Biochemist: An aspartate, set between an isoleucine and a lysine in a proline-rich loop, marks our site on the DUF3861 domain-containing protein from Gammaproteobacteria. The binder is an antibody Fv.

The target sequence is: MPGYRYRIQVEPLSDRHGAPIDKPTLVFETENHDEILKIVEYLQNREDIDFGKDKTAAFAVGLKLFSETMMEHRKHPLFAPLRDAFKEFMINLKKGAPAKDKAKPADE

The starting design is: VH: QITLKESGPTLVKPTQTLTLTCTVSGFSLTRLNVHWIRQPPGKALEWLGVIRSDGETIYNAAFMSRLTITKDNSKNQVVLTMNNMDPVDTATYYCARIHPDYQGFAYWGQGTLVTVSS VL: DIQMTQSPSSLSASVGDRVTITCKASQDIFDYLAWYQQKPGKAPKLLIYDATNLATGVPDRFSGSGYGTDFTFTISSLQPEDIATYFCQQRGSAPLTFGQGTKLEIK

Predicted structure:
Amino acid sequence: MPGYRYRIQVEPLSDRHGAPIDKPTLVFETENHDEILKIVEYLQNREDIDFGKDKTAAFAVGLKLFSETMMEHRKHPLFAPLRDAFKEFMINLKKGAPAKDKAKPADE
Amino acid sequence: QITLKESGPTLVKPTQTLTLTCTVSGFSLTRLNVHWIRQPPGKALEWLGVIRSDGETIYNAAFMSRLTITKDNSKNQVVLTMNNMDPVDTATYYCARIHPDYQGFAYWGQGTLVTVSS
Amino acid sequence: DIQMTQSPSSLSASVGDRVTITCKASQDIFDYLAWYQQKPGKAPKLLIYDATNLATGVPDRFSGSGYGTDFTFTISSLQPEDIATYFCQQRGSAPLTFGQGTKLEIK
Repeated sequence: MPGYRYRIQVEPLSDRHGAPIDKPTLVFETENHDEILKIVEYLQNREDIDFGKDKTAAFAVGLKLFSETMMEHRKHPLFAPLRDAFKEFMINLKKGAPAKDKAKPADE
Repeated sequence: QITLKESGPTLVKPTQTLTLTCTVSGFSLTRLNVHWIRQPPGKALEWLGVIRSDGETIYNAAFMSRLTITKDNSKNQVVLTMNNMDPVDTATYYCARIHPDYQGFAYWGQGTLVTVSS
Repeated sequence: DIQMTQSPSSLSASVGDRVTITCKASQDIFDYLAWYQQKPGKAPKLLIYDATNLATGVPDRFSGSGYGTDFTFTISSLQPEDIATYFCQQRGSAPLTFGQGTKLEIK
């Protein structure tokens, strides 16, 4: 079954001193098993996730992009020390929510 | 090879609107930003503004009430529009690009002198 | 806005002389300063970025120093082709601002 396709853009804005940065925007396309924008909205509406709107969006997008790569490369030794911890993390993320946290079951 | 070239009228009457076009090659407007900078004769360069790869603009506050920068990514064109021109706006107008590693203006158009006079 | 004050406004020197131009920022810009050379009728050419670094292809007789608010540009041994106006430019914050320039002439 085909996944959801996305175009991801990372545009540099400013450096650590607040100075404007003028560097090429990174652009790449990716596929994900999940509807990422729906997950972003879901997590932003969770009362137990108080990172702020933009940080929650960054968390959700980062999580889905990272987990998709880990799923596609399950045998890669880079992920070996993380596999059990990540599974537990996803279980806890699901369980920590109010009754509304059923947007995506954690079975990665 | 990276190039930028300004085109448009060289003579404008007071109160008229100036429109200049910067045509670029050797890079994509979807990934890199283009700046407009002017230089009145014998005076310092003045930064006017930038249009970013995503189409957002940042203007120098001194000009922002009458300045608009737009672009057409498929035509490789960036357009400067400045309303209500005055003789003090007589200058050479440049489009320019910053070098991503140096963060300085390494790429300039040849410039076009715009004279504002009755 | 950050004001860039450059001195001297003009300067005359002989081939082989050491030439020094200064630029002062109205507030701390760290090392976020560039130096440009501009010949009559031409666009500026970037010589030095981030106060001290030579852009590719720039002769090593050109150098820059400074941090914070006080910056210096030096030509160690002036050559005939160095006749130009020289500008500093800050990138610490928008709007990007330029010094008013130093006209360099050869005696």

Structural biologist: Every structure and outcome here is computed, and none is measured. H: and L: mark the binder's heavy and light chains, each numbered sequentially, while target residues have no prefix. Each variant is made from the best design so far, the reference, and compared with it.

Biochemist: L:Ala94, in the third light-chain loop, only grazes Pro20. What does L:Ala94→Tyr do?

Structural biologist: The variant is more likely to bind, by the model, and becomes the reference. Tyrosine rests against Pro20, probably giving the proline ring a broad surface that a methyl group cannot supply.

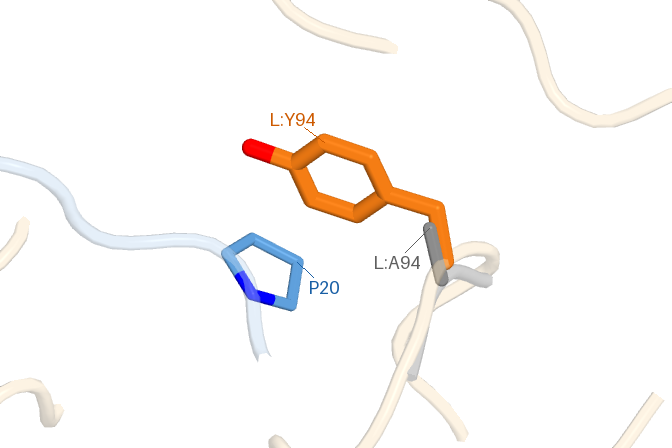
L:Ala94→Tyr beside Pro20, with the old side chain gray, the new one orange and target residues blue. Throughout, dashed lines are the polar contacts of just the one model drawn; the text counts only contacts that most of the models share.

Biochemist: And H:Gly104→Ala + L:Gly92→Ser? The first glycine has no stable target contact, and the second skims Gly18, Ala19 and Pro20.

Structural biologist: Predicted binding is about as likely as before, so the reference stays. Neither small side chain adds an appreciable contact, which may explain the indifference.

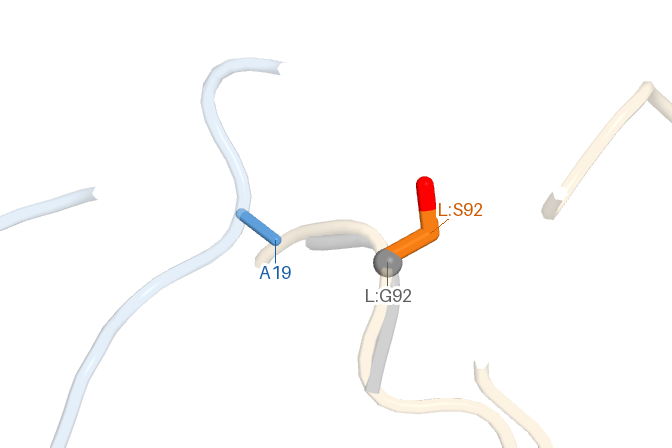
L:Gly92→Ser near Ala19.

Biochemist: In the first light-chain loop, L:Phe30 lies against His17, while L:Tyr32 hydrogen-bonds to Asp15 and touches Asp15, His17 and Ala19. What about L:Phe30→Leu + L:Tyr32→Asn?

Structural biologist: By the model, this pair is far less likely to bind, and it is dropped. The binder cannot be placed reliably, so its contacts are unknown. Losing both rings plausibly removes the support around His17, though neither replacement can be blamed alone.

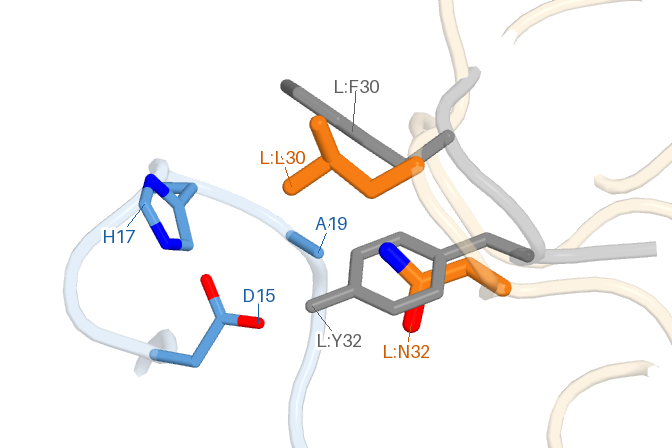
L:Phe30→Leu + L:Tyr32→Asn with Asp15, His17 and Ala19.

Biochemist: H:Ile98, in the third heavy-chain loop, sits against Asp22, and L:Phe30 against His17. How does H:Ile98→Pro + L:Phe30→Arg fare?

Structural biologist: The model finds it more likely to bind, and both replacements carry forward. Proline keeps the Asp22 contact, and arginine lies along His17 while adding a hydrogen bond to it. H:Pro100 trades its packing against Lys23 and Pro24 for a backbone hydrogen bond to Lys23, H:Asp101 gains a salt bridge to Lys23, and L:Tyr32 loses its packing against Asp15. Proline may reshape the heavy-chain loop, but the credit belongs to the pair.

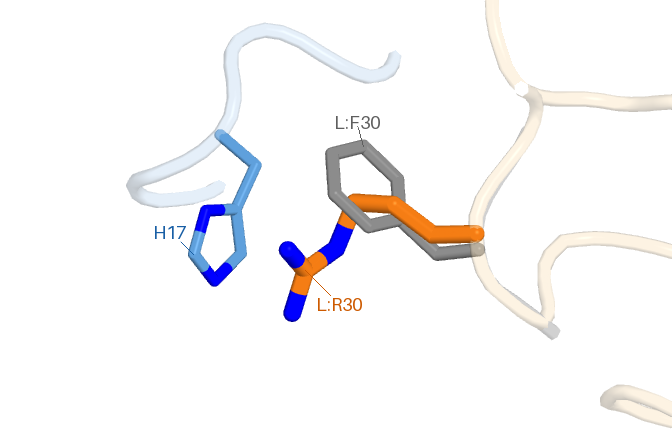
L:Phe30→Arg beside His17.

Biochemist: With that arginine now bonded to His17, what happens with L:Arg30→Ser?

Structural biologist: Binding becomes less likely in the model, so arginine stays. Serine makes no lasting target contact and is presumably too short to reach the histidine.

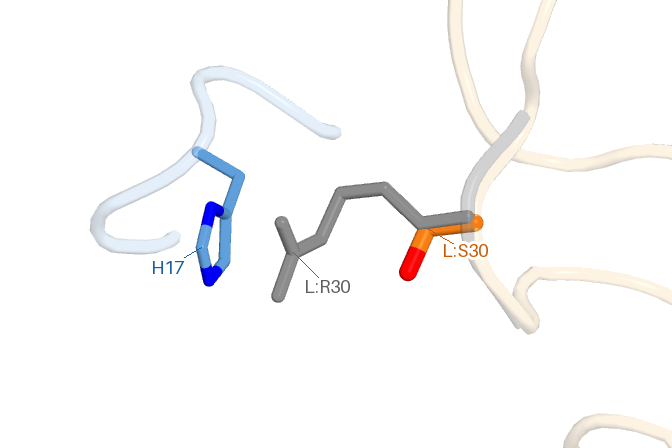
L:Arg30→Ser beside His17.

Biochemist: H:Arg31, in the first heavy-chain loop, pairs backbone to backbone with Thr25, also bonds to that backbone through its side chain, and touches Val27. What of H:Arg31→Phe?

Structural biologist: It is less likely to bind, by the model, and is set aside. The backbone pairing and Val27 contact survive, but the side-chain bond goes, as does the contact between H:Leu32 and Lys23. A rigid, bulky ring may fit poorly beside this polar backbone.

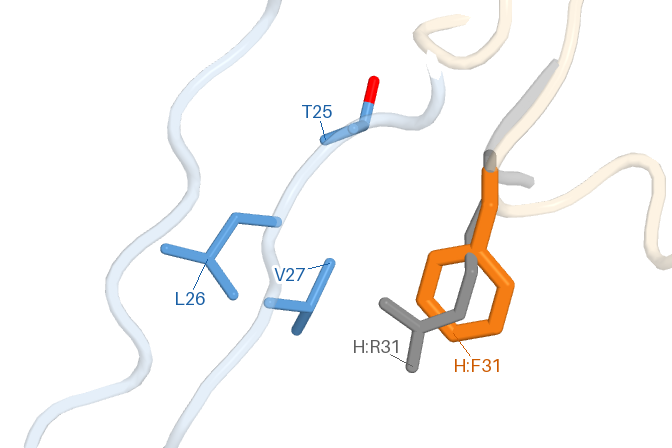
H:Arg31→Phe with Thr25, Leu26 and Val27.

Biochemist: In the second heavy-chain loop, H:Arg52 forms a salt bridge with Glu11 and leans on Leu13. How does H:Arg52→Lys compare?

Structural biologist: The modelled chance of binding falls, and arginine is retained. Lysine hardly reaches either partner, and L:Tyr32 loses its His17 contact. Charge alone seems insufficient without arginine's length and broad guanidinium group.

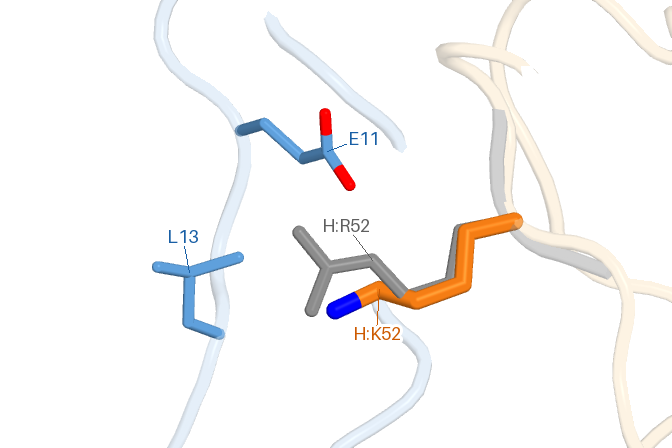
H:Arg52→Lys with Glu11 and Leu13.

Biochemist: Back at the tyrosine resting on Pro20, what does L:Tyr94→Asn give?

Structural biologist: A variant the model considers less likely to bind, so tyrosine remains. Asparagine still meets Pro20, but a small polar amide is probably a poorer partner for proline than an aromatic face.

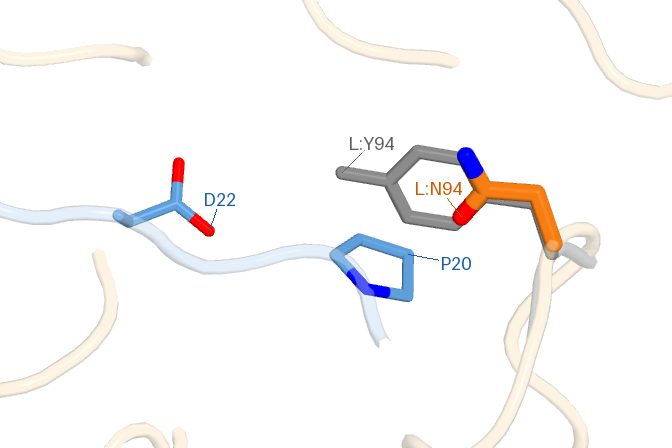
L:Tyr94→Asn with Pro20 and Asp22.

Biochemist: H:Arg31 holds Thr25 and touches Val27, and its neighbour H:Leu32 contacts Lys23 and Pro24. What about H:Arg31→Asn + H:Leu32→Lys?

Structural biologist: That design is predicted to be much less likely to bind, and the reference stands. No dependable arrangement of the complex emerges. The new lysine could sacrifice nonpolar packing and repel Lys23, but this variant cannot separate the two replacements.

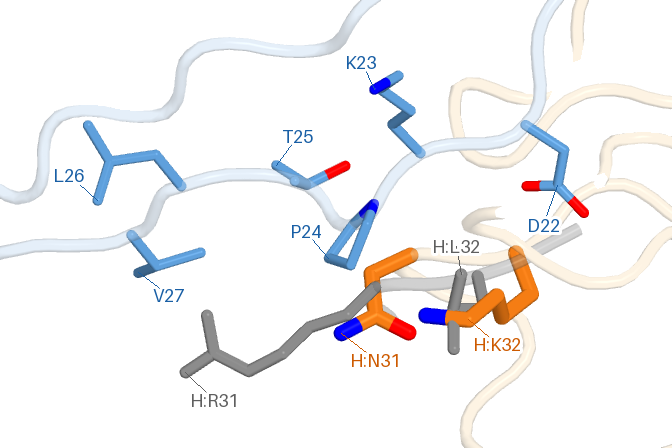
H:Arg31→Asn + H:Leu32→Lys with the target stretch from Asp22 to Val27.

Biochemist: The backbone of H:Pro100 hydrogen-bonds to Lys23. What follows from H:Pro100→His?

Structural biologist: The model sees essentially no change in the likelihood of binding, so proline is kept. Histidine settles against Pro24 and H:Gln103 against Lys23. Meanwhile Lys23 loses its salt bridge to H:Asp101 and its contact with H:Leu32, and H:Asn33 loses its packing against Asp22. Gains and losses may cancel.

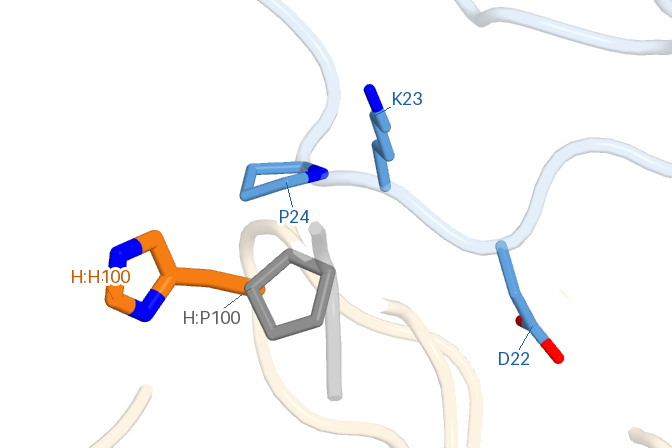
H:Pro100→His with Asp22, Lys23 and Pro24.

Biochemist: H:Ser53 makes a hydrogen bond to Thr25. And H:Ser53→Lys?

Structural biologist: It is far less likely to bind, by the model, and goes no further. Lysine contacts Glu11 and Thr25, forms a salt bridge with Glu11 and bonds to the Lys23 backbone. However, H:Arg31 loses its backbone pairing with Thr25, and H:Asp54 its packing against Glu11. The long side chain probably displaces its neighbours, at a cost the new salt bridge cannot repay.

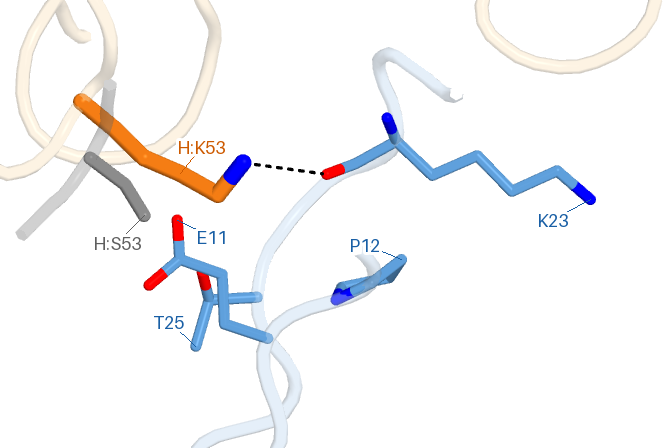
H:Ser53→Lys with Glu11, Pro12, Lys23 and Thr25.

Biochemist: What does L:Tyr94→Asp do to the ring's contact with Pro20?

Structural biologist: The prediction makes binding less likely, and tyrosine stays. Aspartate scarcely meets Pro20, and L:Tyr32 loses His17, although H:Pro100 gains Pro24. As with asparagine, a short polar group seems to cover the proline poorly.

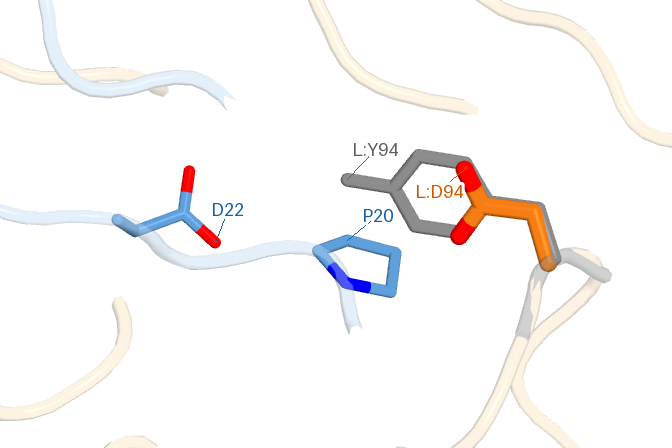
L:Tyr94→Asp with Pro20 and Asp22.

Biochemist: L:Arg91 only brushes Ala19, Pro20 and Ile21. How does L:Arg91→Leu turn out?

Structural biologist: Less likely to bind, according to the model, so it is not kept. Leucine brushes Ala19 and Pro20, and the direct contacts explain little. In the heavy chain, H:Leu32 and H:Pro100 lose Lys23, H:Pro100 gains Pro24, and packing against Asp22 passes from H:Asn33 to H:His35. Arginine may therefore help position neighbouring loops.

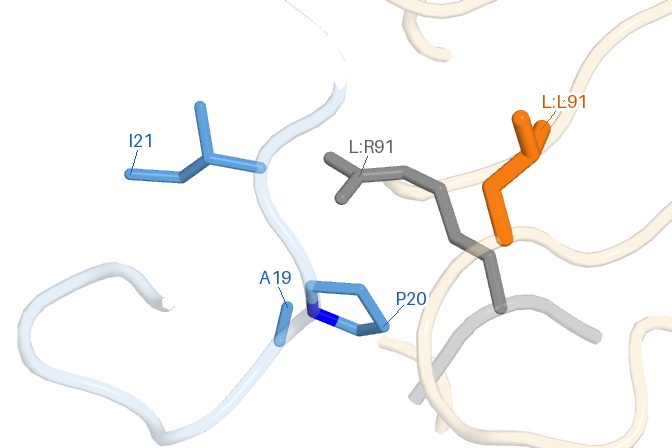
L:Arg91→Leu with Ala19, Pro20 and Ile21.

Biochemist: H:Pro98 sits against Asp22. What is the effect of H:Pro98→Asp?

Structural biologist: The model rates the variant less likely to bind, leaving proline in place. Aspartate still touches Asp22, bringing like charges together. Lys23 loses its links to H:Leu32, H:Pro100 and H:Asp101, while H:Pro100 meets Pro24. Repulsion and a looser loop could both contribute.

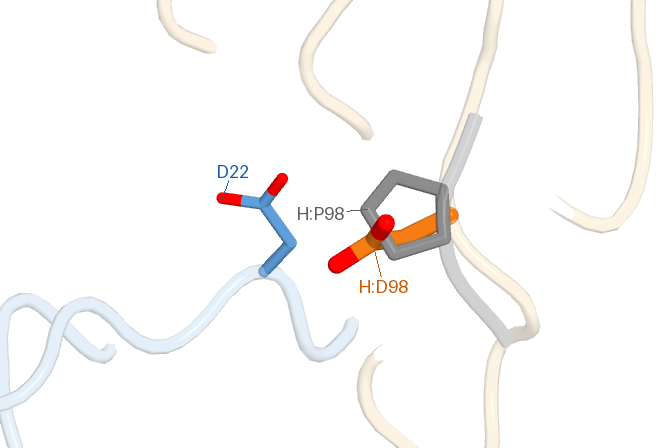
H:Pro98→Asp beside Asp22.

Biochemist: H:Asp54 lies against Glu11, with their negative charges close. What about H:Asp54→Leu?

Structural biologist: This one is more likely to bind, by the model, and is the new reference. Leucine fits against both Gln9 and Glu11. It probably relieves the repulsion while covering the nonpolar stems of those side chains.

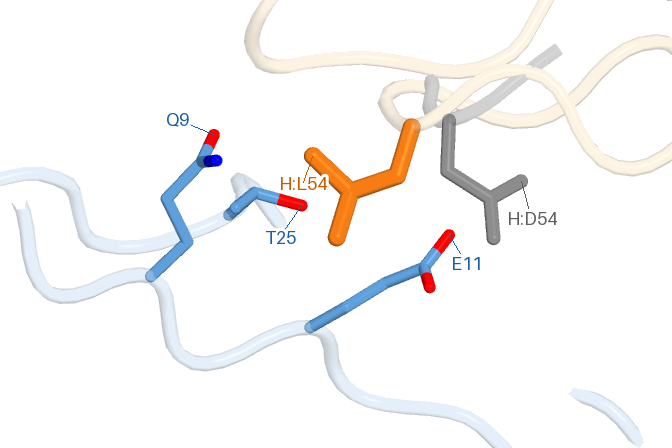
H:Asp54→Leu with Gln9, Glu11 and Thr25.

Biochemist: Consider H:Leu54→Phe + L:Tyr32→Val. The leucine contacts Gln9 and Glu11, and the tyrosine bonds to Asp15 and touches His17 and Ala19.

Structural biologist: Binding is far less likely in the prediction, and neither replacement is adopted. Phenylalanine keeps leucine's partners, but valine has no persistent target contact. L:Arg30 swaps its His17 hydrogen bond for an Asp15 salt bridge, and H:Pro100 and H:Asp101 release Lys23. New bonds from H:Arg52 to the Ile21 backbone and L:Arg91 to the Pro20 backbone apparently cannot compensate. Losing tyrosine is a plausible cause, but phenylalanine may also hurt.

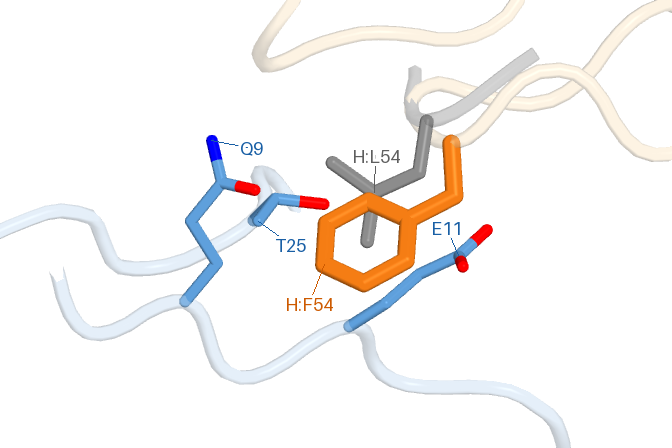
H:Leu54→Phe with Gln9, Glu11 and Thr25.

Biochemist: And H:Leu54→Tyr alone, at that same contact with Gln9 and Glu11?

Structural biologist: By the model it is much less likely to bind, so leucine stays. Tyrosine makes only glancing contact with both. Its long, rigid ring may not fit, though the contacts hardly explain so large a drop.

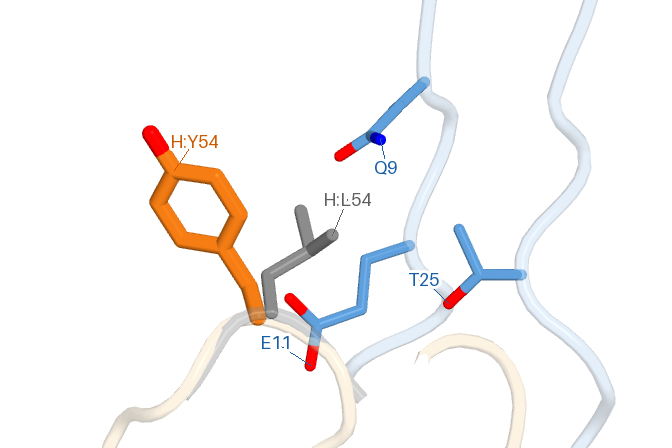
H:Leu54→Tyr with Gln9, Glu11 and Thr25.

Biochemist: H:Arg31 bonds to the Thr25 backbone through both its backbone and its side chain. What does H:Arg31→Ser do?

Structural biologist: The variant is about equally likely to bind, by the model, and the reference is unchanged. Serine preserves the backbone pairing, and H:Leu32 regains Lys23. The side-chain bond thus looks dispensable, suggesting that phenylalanine's trouble here is its shape or nonpolar character.

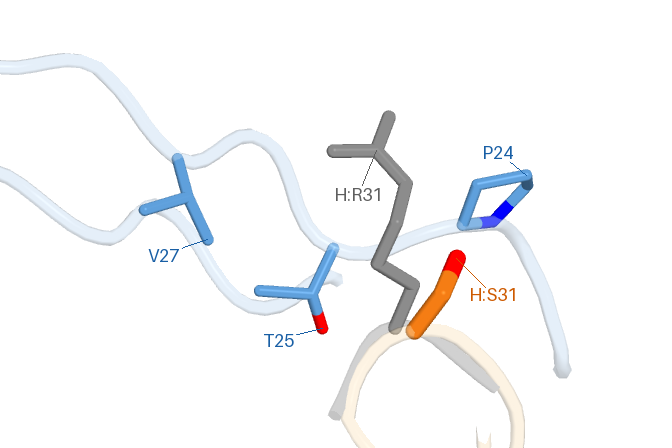
H:Arg31→Ser with Pro24, Thr25 and Val27.

Biochemist: Which design is best overall?

Structural biologist: The one carrying H:Asp54→Leu + H:Ile98→Pro + L:Phe30→Arg + L:Ala94→Tyr. The model finds it far more likely to bind than the start and is confident of its interface.

Its sequence is: VH: QITLKESGPTLVKPTQTLTLTCTVSGFSLTRLNVHWIRQPPGKALEWLGVIRSLGETIYNAAFMSRLTITKDNSKNQVVLTMNNMDPVDTATYYCARPHPDYQGFAYWGQGTLVTVSS VL: DIQMTQSPSSLSASVGDRVTITCKASQDIRDYLAWYQQKPGKAPKLLIYDATNLATGVPDRFSGSGYGTDFTFTISSLQPEDIATYFCQQRGSYPLTFGQGTKLEIK

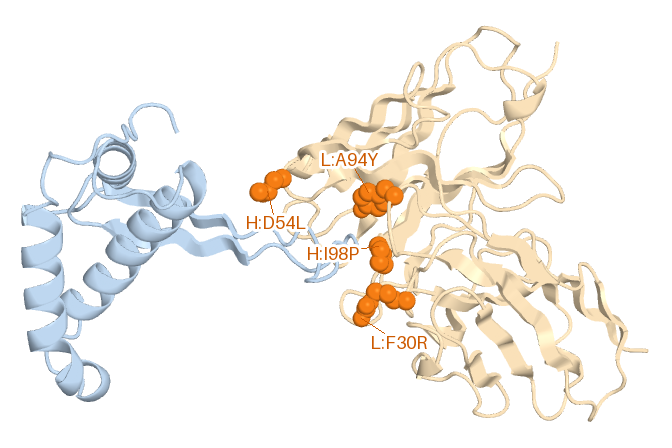
The whole final complex, with the target pale blue, the binder pale orange and side chains that differ from the start as orange spheres.

Biochemist: So what does this target want from a binder?

Structural biologist: In the light chain, the predictions favor an aromatic face at L:94 against Pro20, a long hydrogen-bonding arginine at L:30 for His17, and keeping L:Arg91. L:Tyr32, by Asp15, and H:Leu32, on Pro24, also look worth keeping, though each is replaced only in a pair.

In the heavy chain, they favor arginine at H:52 for Glu11, a small hydrogen-bonding residue at H:53, leucine at H:54, and backbone pairing from H:31 to Thr25, with arginine or serine. Asp22 is held by H:Asn33, H:His35, H:Pro98 and H:Gln103, while H:Asp101 pairs with Lys23.

They disfavor acidic side chains facing Glu11 or Asp22, phenylalanine at H:31, lysine at H:52 or H:53, tyrosine at H:54, and short polar residues at L:30 or L:94.